# Side-chain substitutions in a nanobody against a bacterial phosphohydrolase

The target is a bacterial phosphohydrolase, or one domain of it: MSEVPLTSTVTCPNCGKKTEETMPEDSCQYFWECPHCGEVLKAKQEDCCVFCSYGDTACPPVQQDQHCC

The starting nanobody, numbered sequentially along its chain: QVQLVESGGGLVQAGGSLRLSCAASGRTDSISIMGWFRQAPGKEREIVGAILLEYGLTYYADSVRGRVTISRDYAQNTVYLQMNSLKPEDTAVYYCAAGVNALGGDIHRDSEYDYWGQGTQVTVSS

Co-folded model of the target and the binder:
């Protein structure tokens, strides 16, 4: 069995604050709203999910070598 | 309660351009995202791109990046798909879709969209 972390700490590029998020197990979240400042982000051009772009842990599909974009 | 009507499809030569329109009517105040999908014969329906309406943020699939632009007309509740440098492989039925919650969802999945248009045929001849 593989273990797949489901949490990621997202750093908001607008306000700099960190938020621990529970990631979807089998999908790629592209947009994220910062709970501290309200700024809505999209994943960077080279990434398919916001957790790959701004989090400390990739989303579960990417961790499992799945295409999510 | 939401109706989506696509227009602007048709036959175009390779290398040409085409603009699709999606007019939304009905109870549109809850719509947060609109997407464009396409389905070629014998293939699965795939996302072309999407726009998060309130914020104006866009997504484009890699297969079309650099060749398409999604925009909106706030006055007419209309979203556009401008397609340039069209190729025969762009031939497909193009669908407009609308959803109520895109934050936290997977915008690539058609199950994230609650309302769908009937589709408009785009045919790119060589």
């Amino acid at each position: 069995m593989s273990e797949v972390p489901l949490t990621s700490t997202v750093t908001c590029p607008n306000c700099g604050k960190k938020t621990e998020e529970t990631m979807p197990e089998d999908s790629c979240q592209y947009f994220w709203e910062c709970p501290h400042c309200g700024e809505v982000l999209k994943a960077k051009q080279e990434d398919c999910c916001v957790f790959c772009s701004y989090g400390d842990t990739a989303c579960p599909p990417v961790q499992q070598d799945q295409h999510c974009c | 309660q939401v109706q989506l009507v696509e227009s602007g499809g048709g036959l175009v030569q390779a290398g040409g351009s085409l603009r699709l329109s999606c007019a939304a009517s009905g109870r549109t105040d809850s719509i947060s995202i609109m997407g464009w999908f396409r389905q070629a014969p014998g293939k699965e329906r795939e996302i072309v791109g999407a726009i998060l309406l309130e914020y104006g943020l866009t997504y484009y699939a890699d297969s079309v990046r650099g060749r398409v632009t999604i925009s909106r007309d706030y006055a007419q509740n209309t979203v556009y798909l401008q397609m340039n440098s069209l190729k025969p492989e762009d031939t497909a039925v193009y669908y407009c879709a609308a959803g109520v919650n895109a934050l936290g969802g997977d915008i690539h999945r058609d199950s994230e969209y609650d309302y769908w248009g009937q589709g408009t045929q785009v045919t790119v001849s060589s």

Nothing here was tested at the bench; all structures and effects on binding are computed.

Step 1. The first substitution is tryptophan in place of the nanobody's Tyr59, a CDR2 residue resting against target Tyr30. With the starting design as the reference, it lowers predicted affinity. No reliable pose emerges, so the cause is unclear.

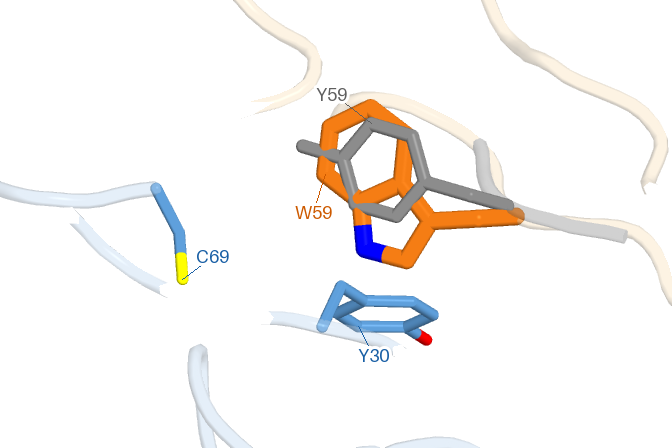
Tryptophan at 59, overlaid on the reference pose near Tyr30 and Cys69, with the old side chain gray, the new one orange and target residues blue. Only one of the repeated predictions is pictured each time, with dashes for its possible hydrogen bonds; the discussion ignores those that don't recur across predictions.

Step 2. Tryptophan again replaces Tyr59, now with lysine in place of Arg109, a CDR3 residue that hydrogen-bonds to the backbone of target Asp26 and touches Ser27. The variant is predicted to bind worse than the reference. Its placement is uncertain, and lysine evidently offers no rescue here.

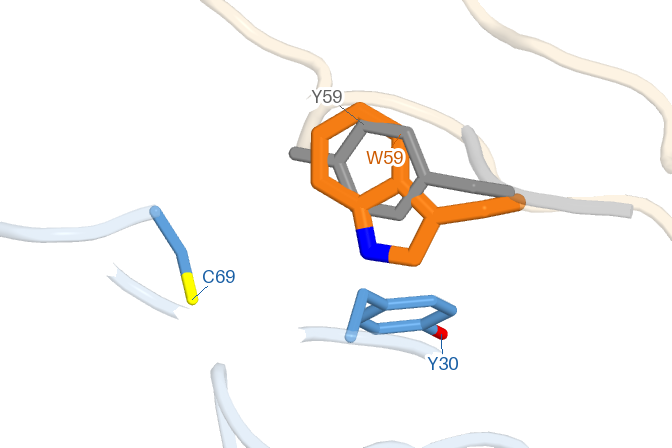
Tryptophan at 59, overlaid on the reference pose near target Tyr30 and Cys69.

Step 3. Tryptophan at 59 comes with isoleucine in place of Thr58, whose backbone hydrogen-bonds to target Lys42. The computed outcome is negative for binding, again without a dependable pose. The shared tryptophan could account for this, leaving isoleucine's effect unknown.

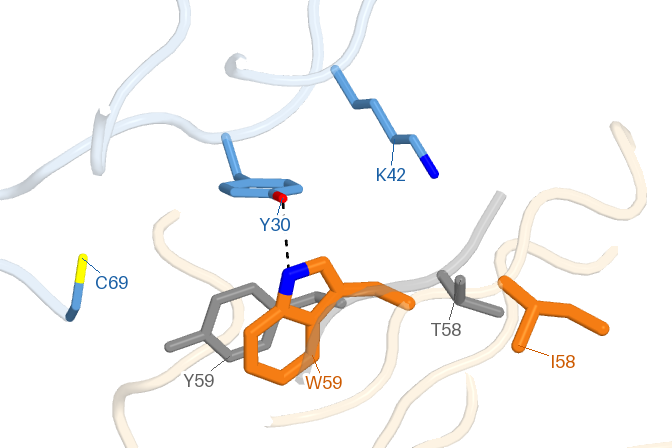
Isoleucine at 58 and tryptophan at 59, with target Tyr30, Lys42 and Cys69.

Step 4. Tyrosine goes in place of Leu52, which sits against target Phe31 from CDR2. Predicted affinity falls far below the reference, and the complex cannot be modelled with confidence. A rigid, hydroxyl-bearing ring may fit poorly where a compact aliphatic chain meets Phe31.

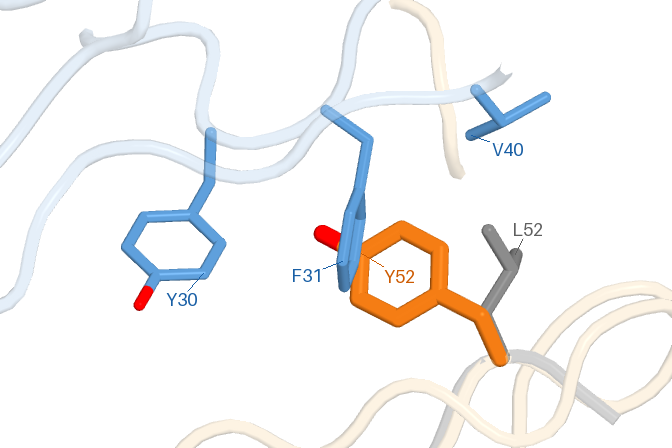
Tyrosine at 52, overlaid on the reference pose near target Tyr30, Phe31 and Val40.

Step 5. In CDR3, lysine replaces Leu103, which touches target Phe31 and Glu33. Methionine replaces Asp106, which lies against target Ser27 and Cys28 and hydrogen-bonds to the latter's backbone. The variant probably binds worse, by prediction, and has no clear pose. Adding charge beside Phe31 or removing the carboxylate could each be responsible.

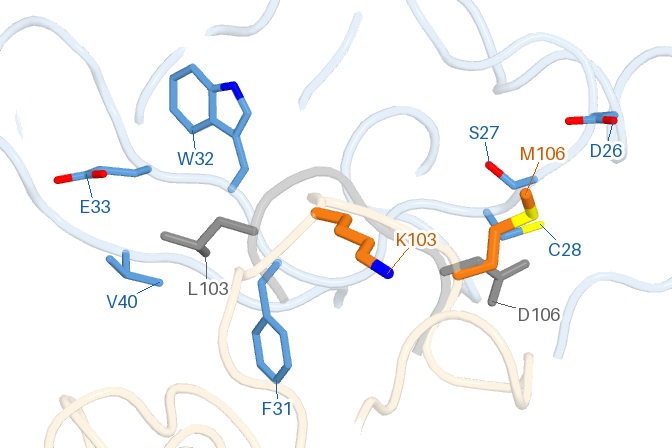
Lysine at 103 and methionine at 106, overlaid on the reference pose near target Ser27, Cys28, Phe31 and Glu33.

Step 6. Phenylalanine goes in place of Gly105, which only grazes target Cys28, Gln29 and Tyr30. The computed result is about flat, and the reference stays. The nanobody's His108 picks up target Cys68, but the new ring makes little contact, probably because it faces away from the target.

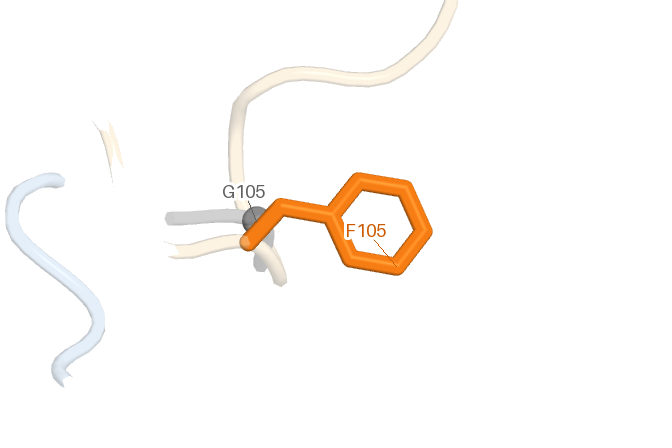
Phenylalanine at 105, with no target residue near enough to draw.

Step 7. Tyrosine takes the place of Ile107, a CDR3 residue nestled against target Tyr30 and Phe31. Against the reference, this lowers predicted affinity. No convincing pose results; the space beside those rings may be too tight for another.

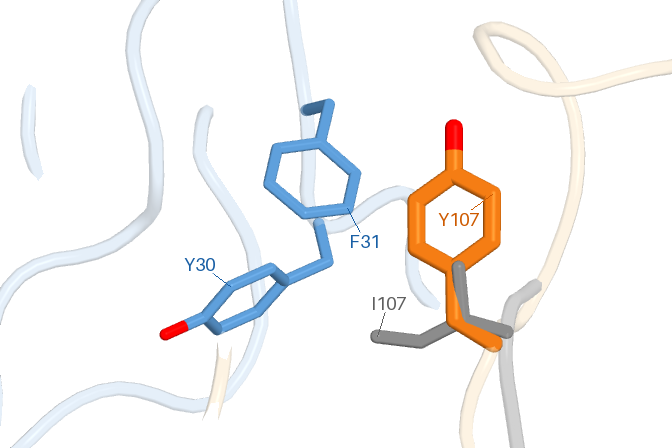
Tyrosine at 107, with target Tyr30 and Phe31.

Step 8. Alanine goes in place of Tyr59, the neighbor of target Tyr30. This variant is predicted to bind better and becomes the reference. Ala59 still touches Tyr30, and the nanobody's Gly105 gains a backbone-to-backbone hydrogen bond with that residue. The substitution may let CDR3 settle differently against the target.

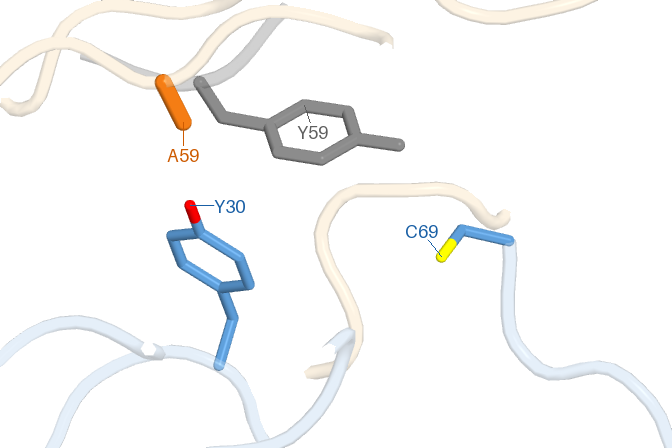
Alanine at 59, with target Tyr30 and Cys69.

Step 9. On the Ala59 design, valine replaces Ile107 beside target Tyr30 and Phe31. The computed effect on binding is negative. Valine reaches both rings, so the contacts alone do not explain it, though a side chain one carbon smaller may fill the space less well.

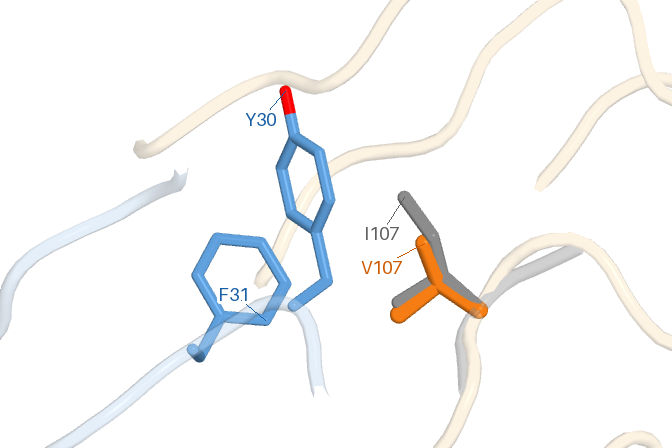
Valine at 107, with target Tyr30 and Phe31.

Step 10. Serine goes in place of Thr58, the backbone partner of target Lys42. Predicted affinity stays near the reference, and threonine is retained. The hydrogen bond survives, presumably because a main-chain interaction has no need of threonine's methyl group.

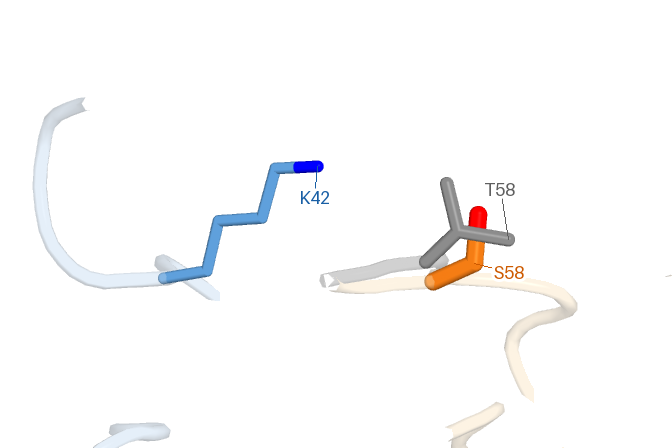
Serine at 58, with target Lys42.

Step 11. Arginine takes the place of Ile107 against target Tyr30 and Phe31. The variant is expected to bind far worse than the reference, and no trustworthy pose is found. A long, charged side chain likely suits this snug hydrophobic spot badly.

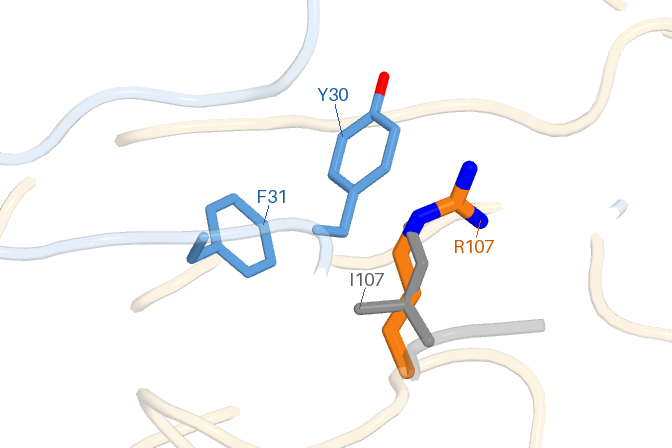
Arginine at 107, with target Tyr30 and Phe31.

Step 12. Phenylalanine goes in place of His108, a CDR3 residue touching target Tyr30 and Cys69 in the reference. The computed outcome is positive for binding, so Phe108 joins Ala59 in the new reference. Its partners are unchanged, suggesting that a nonpolar ring suits this aromatic and sulfur-bearing surface better than a polar imidazole.

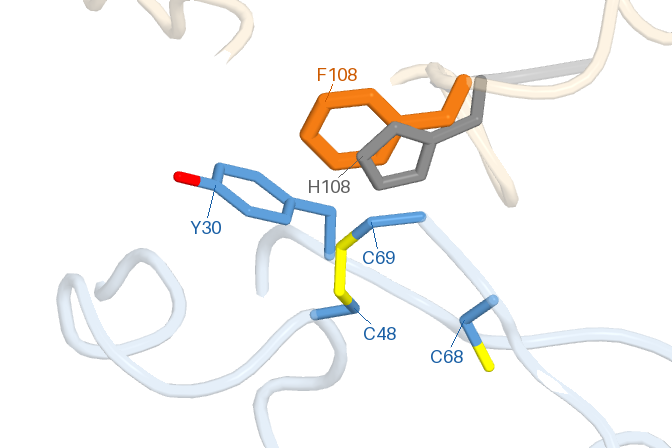
Phenylalanine at 108, with target Tyr30, Cys48, Cys68 and Cys69.

Step 13. Asparagine replaces Gly105, which shares a backbone hydrogen bond with target Tyr30, and tyrosine replaces Ile107 beside Tyr30 and Phe31. Together they sharply lower predicted affinity and leave the pose unresolved. Tyrosine was already unfavorable alone, but asparagine's share cannot be separated.

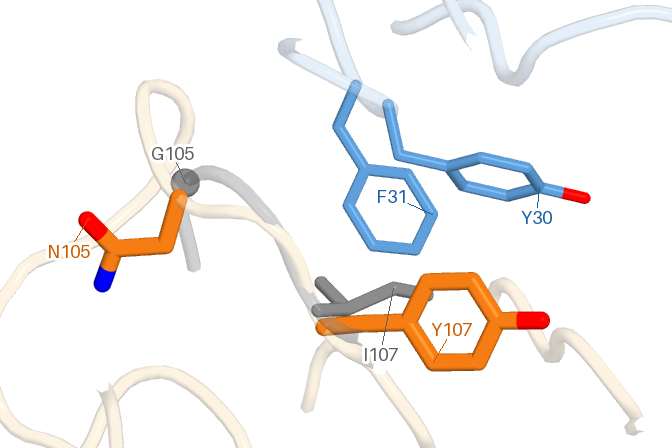
Asparagine at 105 and tyrosine at 107, with target Tyr30 and Phe31.

Step 14. Tyrosine returns in place of Ala59, next to target Tyr30, while methionine replaces Phe108, which touches Tyr30 and Cys69. Predicted binding is far worse than the reference, with no credible pose. Both earlier gains are removed at once, so neither substitution can take the blame alone.

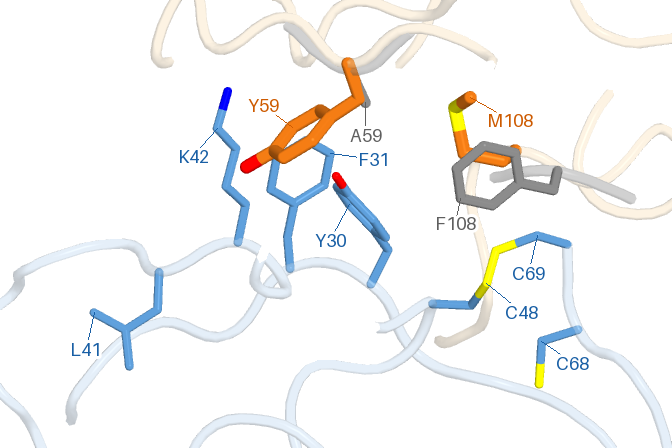
Tyrosine at 59 and methionine at 108, overlaid on the reference pose near target Tyr30, Cys48, Cys68 and Cys69.

Step 15. Valine again replaces Ile107 against target Tyr30 and Phe31, this time with Phe108 present. The computed outcome is roughly flat, and isoleucine stays. Valine keeps both partners. The nanobody's Gly105 loses its bond to Tyr30, while its Asp62 gains hydrogen bonds to target His67 and the Cys69 backbone and rests against Cys69. These shifts may offset the smaller side chain.

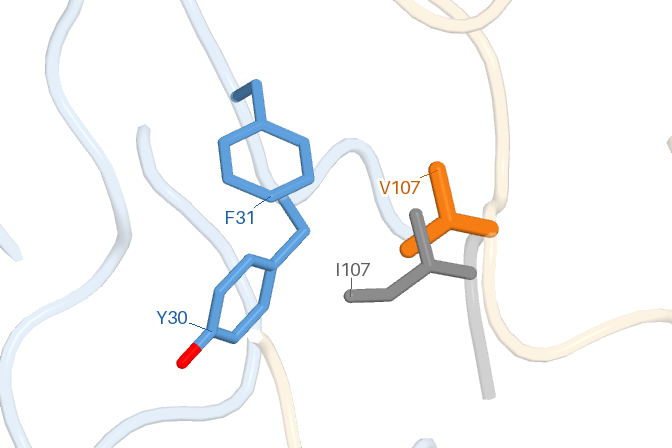
Valine at 107, with target Tyr30 and Phe31.

Step 16. Phenylalanine replaces Leu103, currently against target Phe31 and Trp32. Glutamate replaces Asp106, which touches target Ser27 and Cys28 and bonds to the Cys28 backbone. The pair greatly lowers predicted affinity. Phe103 extends to target Glu33 and Val40, but Glu106 keeps only Ser27, and the nanobody's Arg109 slips off that serine. Losing the Cys28 bond is a plausible cause, although the larger ring could also displace the loop.

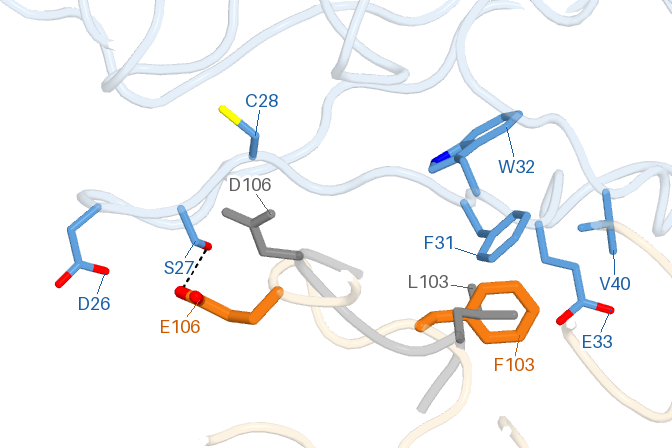
Phenylalanine at 103 and glutamate at 106, with target Ser27, Cys28, Phe31, Trp32, Glu33 and Val40.

Step 17. Tryptophan goes in place of Ala59, beside target Tyr30, and lysine in place of Arg109, which bonds to the target's Asp26 backbone and touches Ser27. The variant is predicted to bind better and becomes the reference. Trp59 spans Tyr30 and Cys69, and Phe108 additionally reaches target Cys28, Cys48 and Cys68. Lys109 keeps the Asp26 bond but leaves Ser27, and Gly105 loses its Tyr30 bond. These same residues were unfavorable with His108 in step 2, so the pair appears to depend on Phe108, perhaps through joint packing around Cys69.

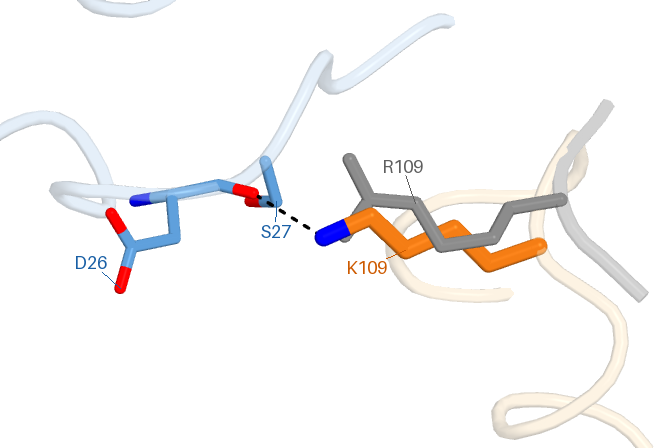
Lysine at 109, with target Asp26 and Ser27.

Step 18. Isoleucine takes the place of Leu57, a CDR2 residue lying on target Phe31 and Val40. The computed outcome is negative for binding. Ile57 keeps both partners and adds Lys42, but Trp59 loses target Cys69 and Phe108 loses Cys28. Branching nearer the backbone may nudge the nanobody out of position.

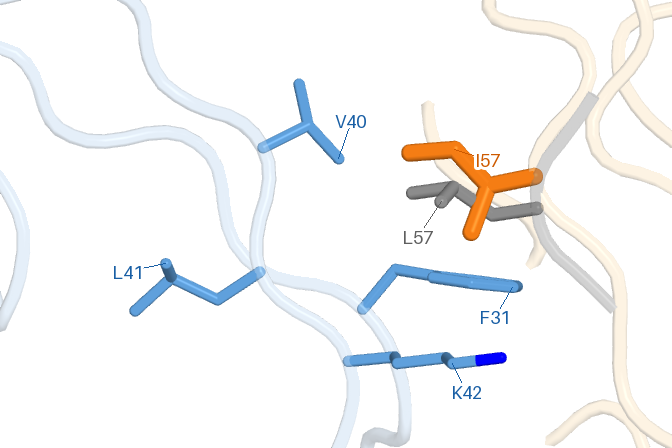
Isoleucine at 57, with target Phe31, Val40, Leu41 and Lys42.

The best design overall comes from step 17, carrying Trp59, Phe108 and Lys109. It is predicted to bind far better than the start, with moderate confidence in the modelled interface.

Its sequence is: QVQLVESGGGLVQAGGSLRLSCAASGRTDSISIMGWFRQAPGKEREIVGAILLEYGLTWYADSVRGRVTISRDYAQNTVYLQMNSLKPEDTAVYYCAAGVNALGGDIFKDSEYDYWGQGTQVTVSS

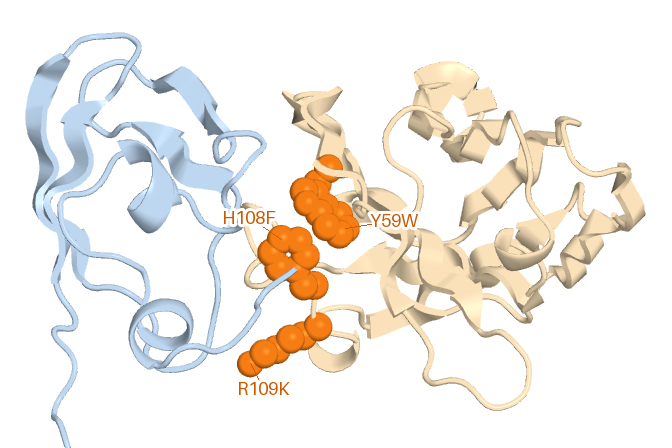
The final complex, with the target pale blue, the nanobody pale orange and side chains that differ from the start as orange spheres.

For this target, the predictions favor well-fitted hydrophobic side chains around its Tyr30 and Phe31: the nanobody's Leu52, Leu57, Leu103 and Ile107, with Tyr55 resting on target Val40. The target's cysteine-rich patch favors phenylalanine at nanobody position 108. With that ring present, tryptophan at 59 and lysine at 109 are favored as a pair; with His108, alanine fares best at 59.

The modelled polar anchors are Asp106 to the target's Cys28 backbone, a basic residue at 109 to its Asp26 backbone, and the main chain of threonine or serine at 58 to its Lys42. The predictions argue against tyrosine at 52, tyrosine or arginine at 107, isoleucine at 57, and the tested joint replacements of Leu103 and Asp106. Extra bulk at 105 brings no computed gain.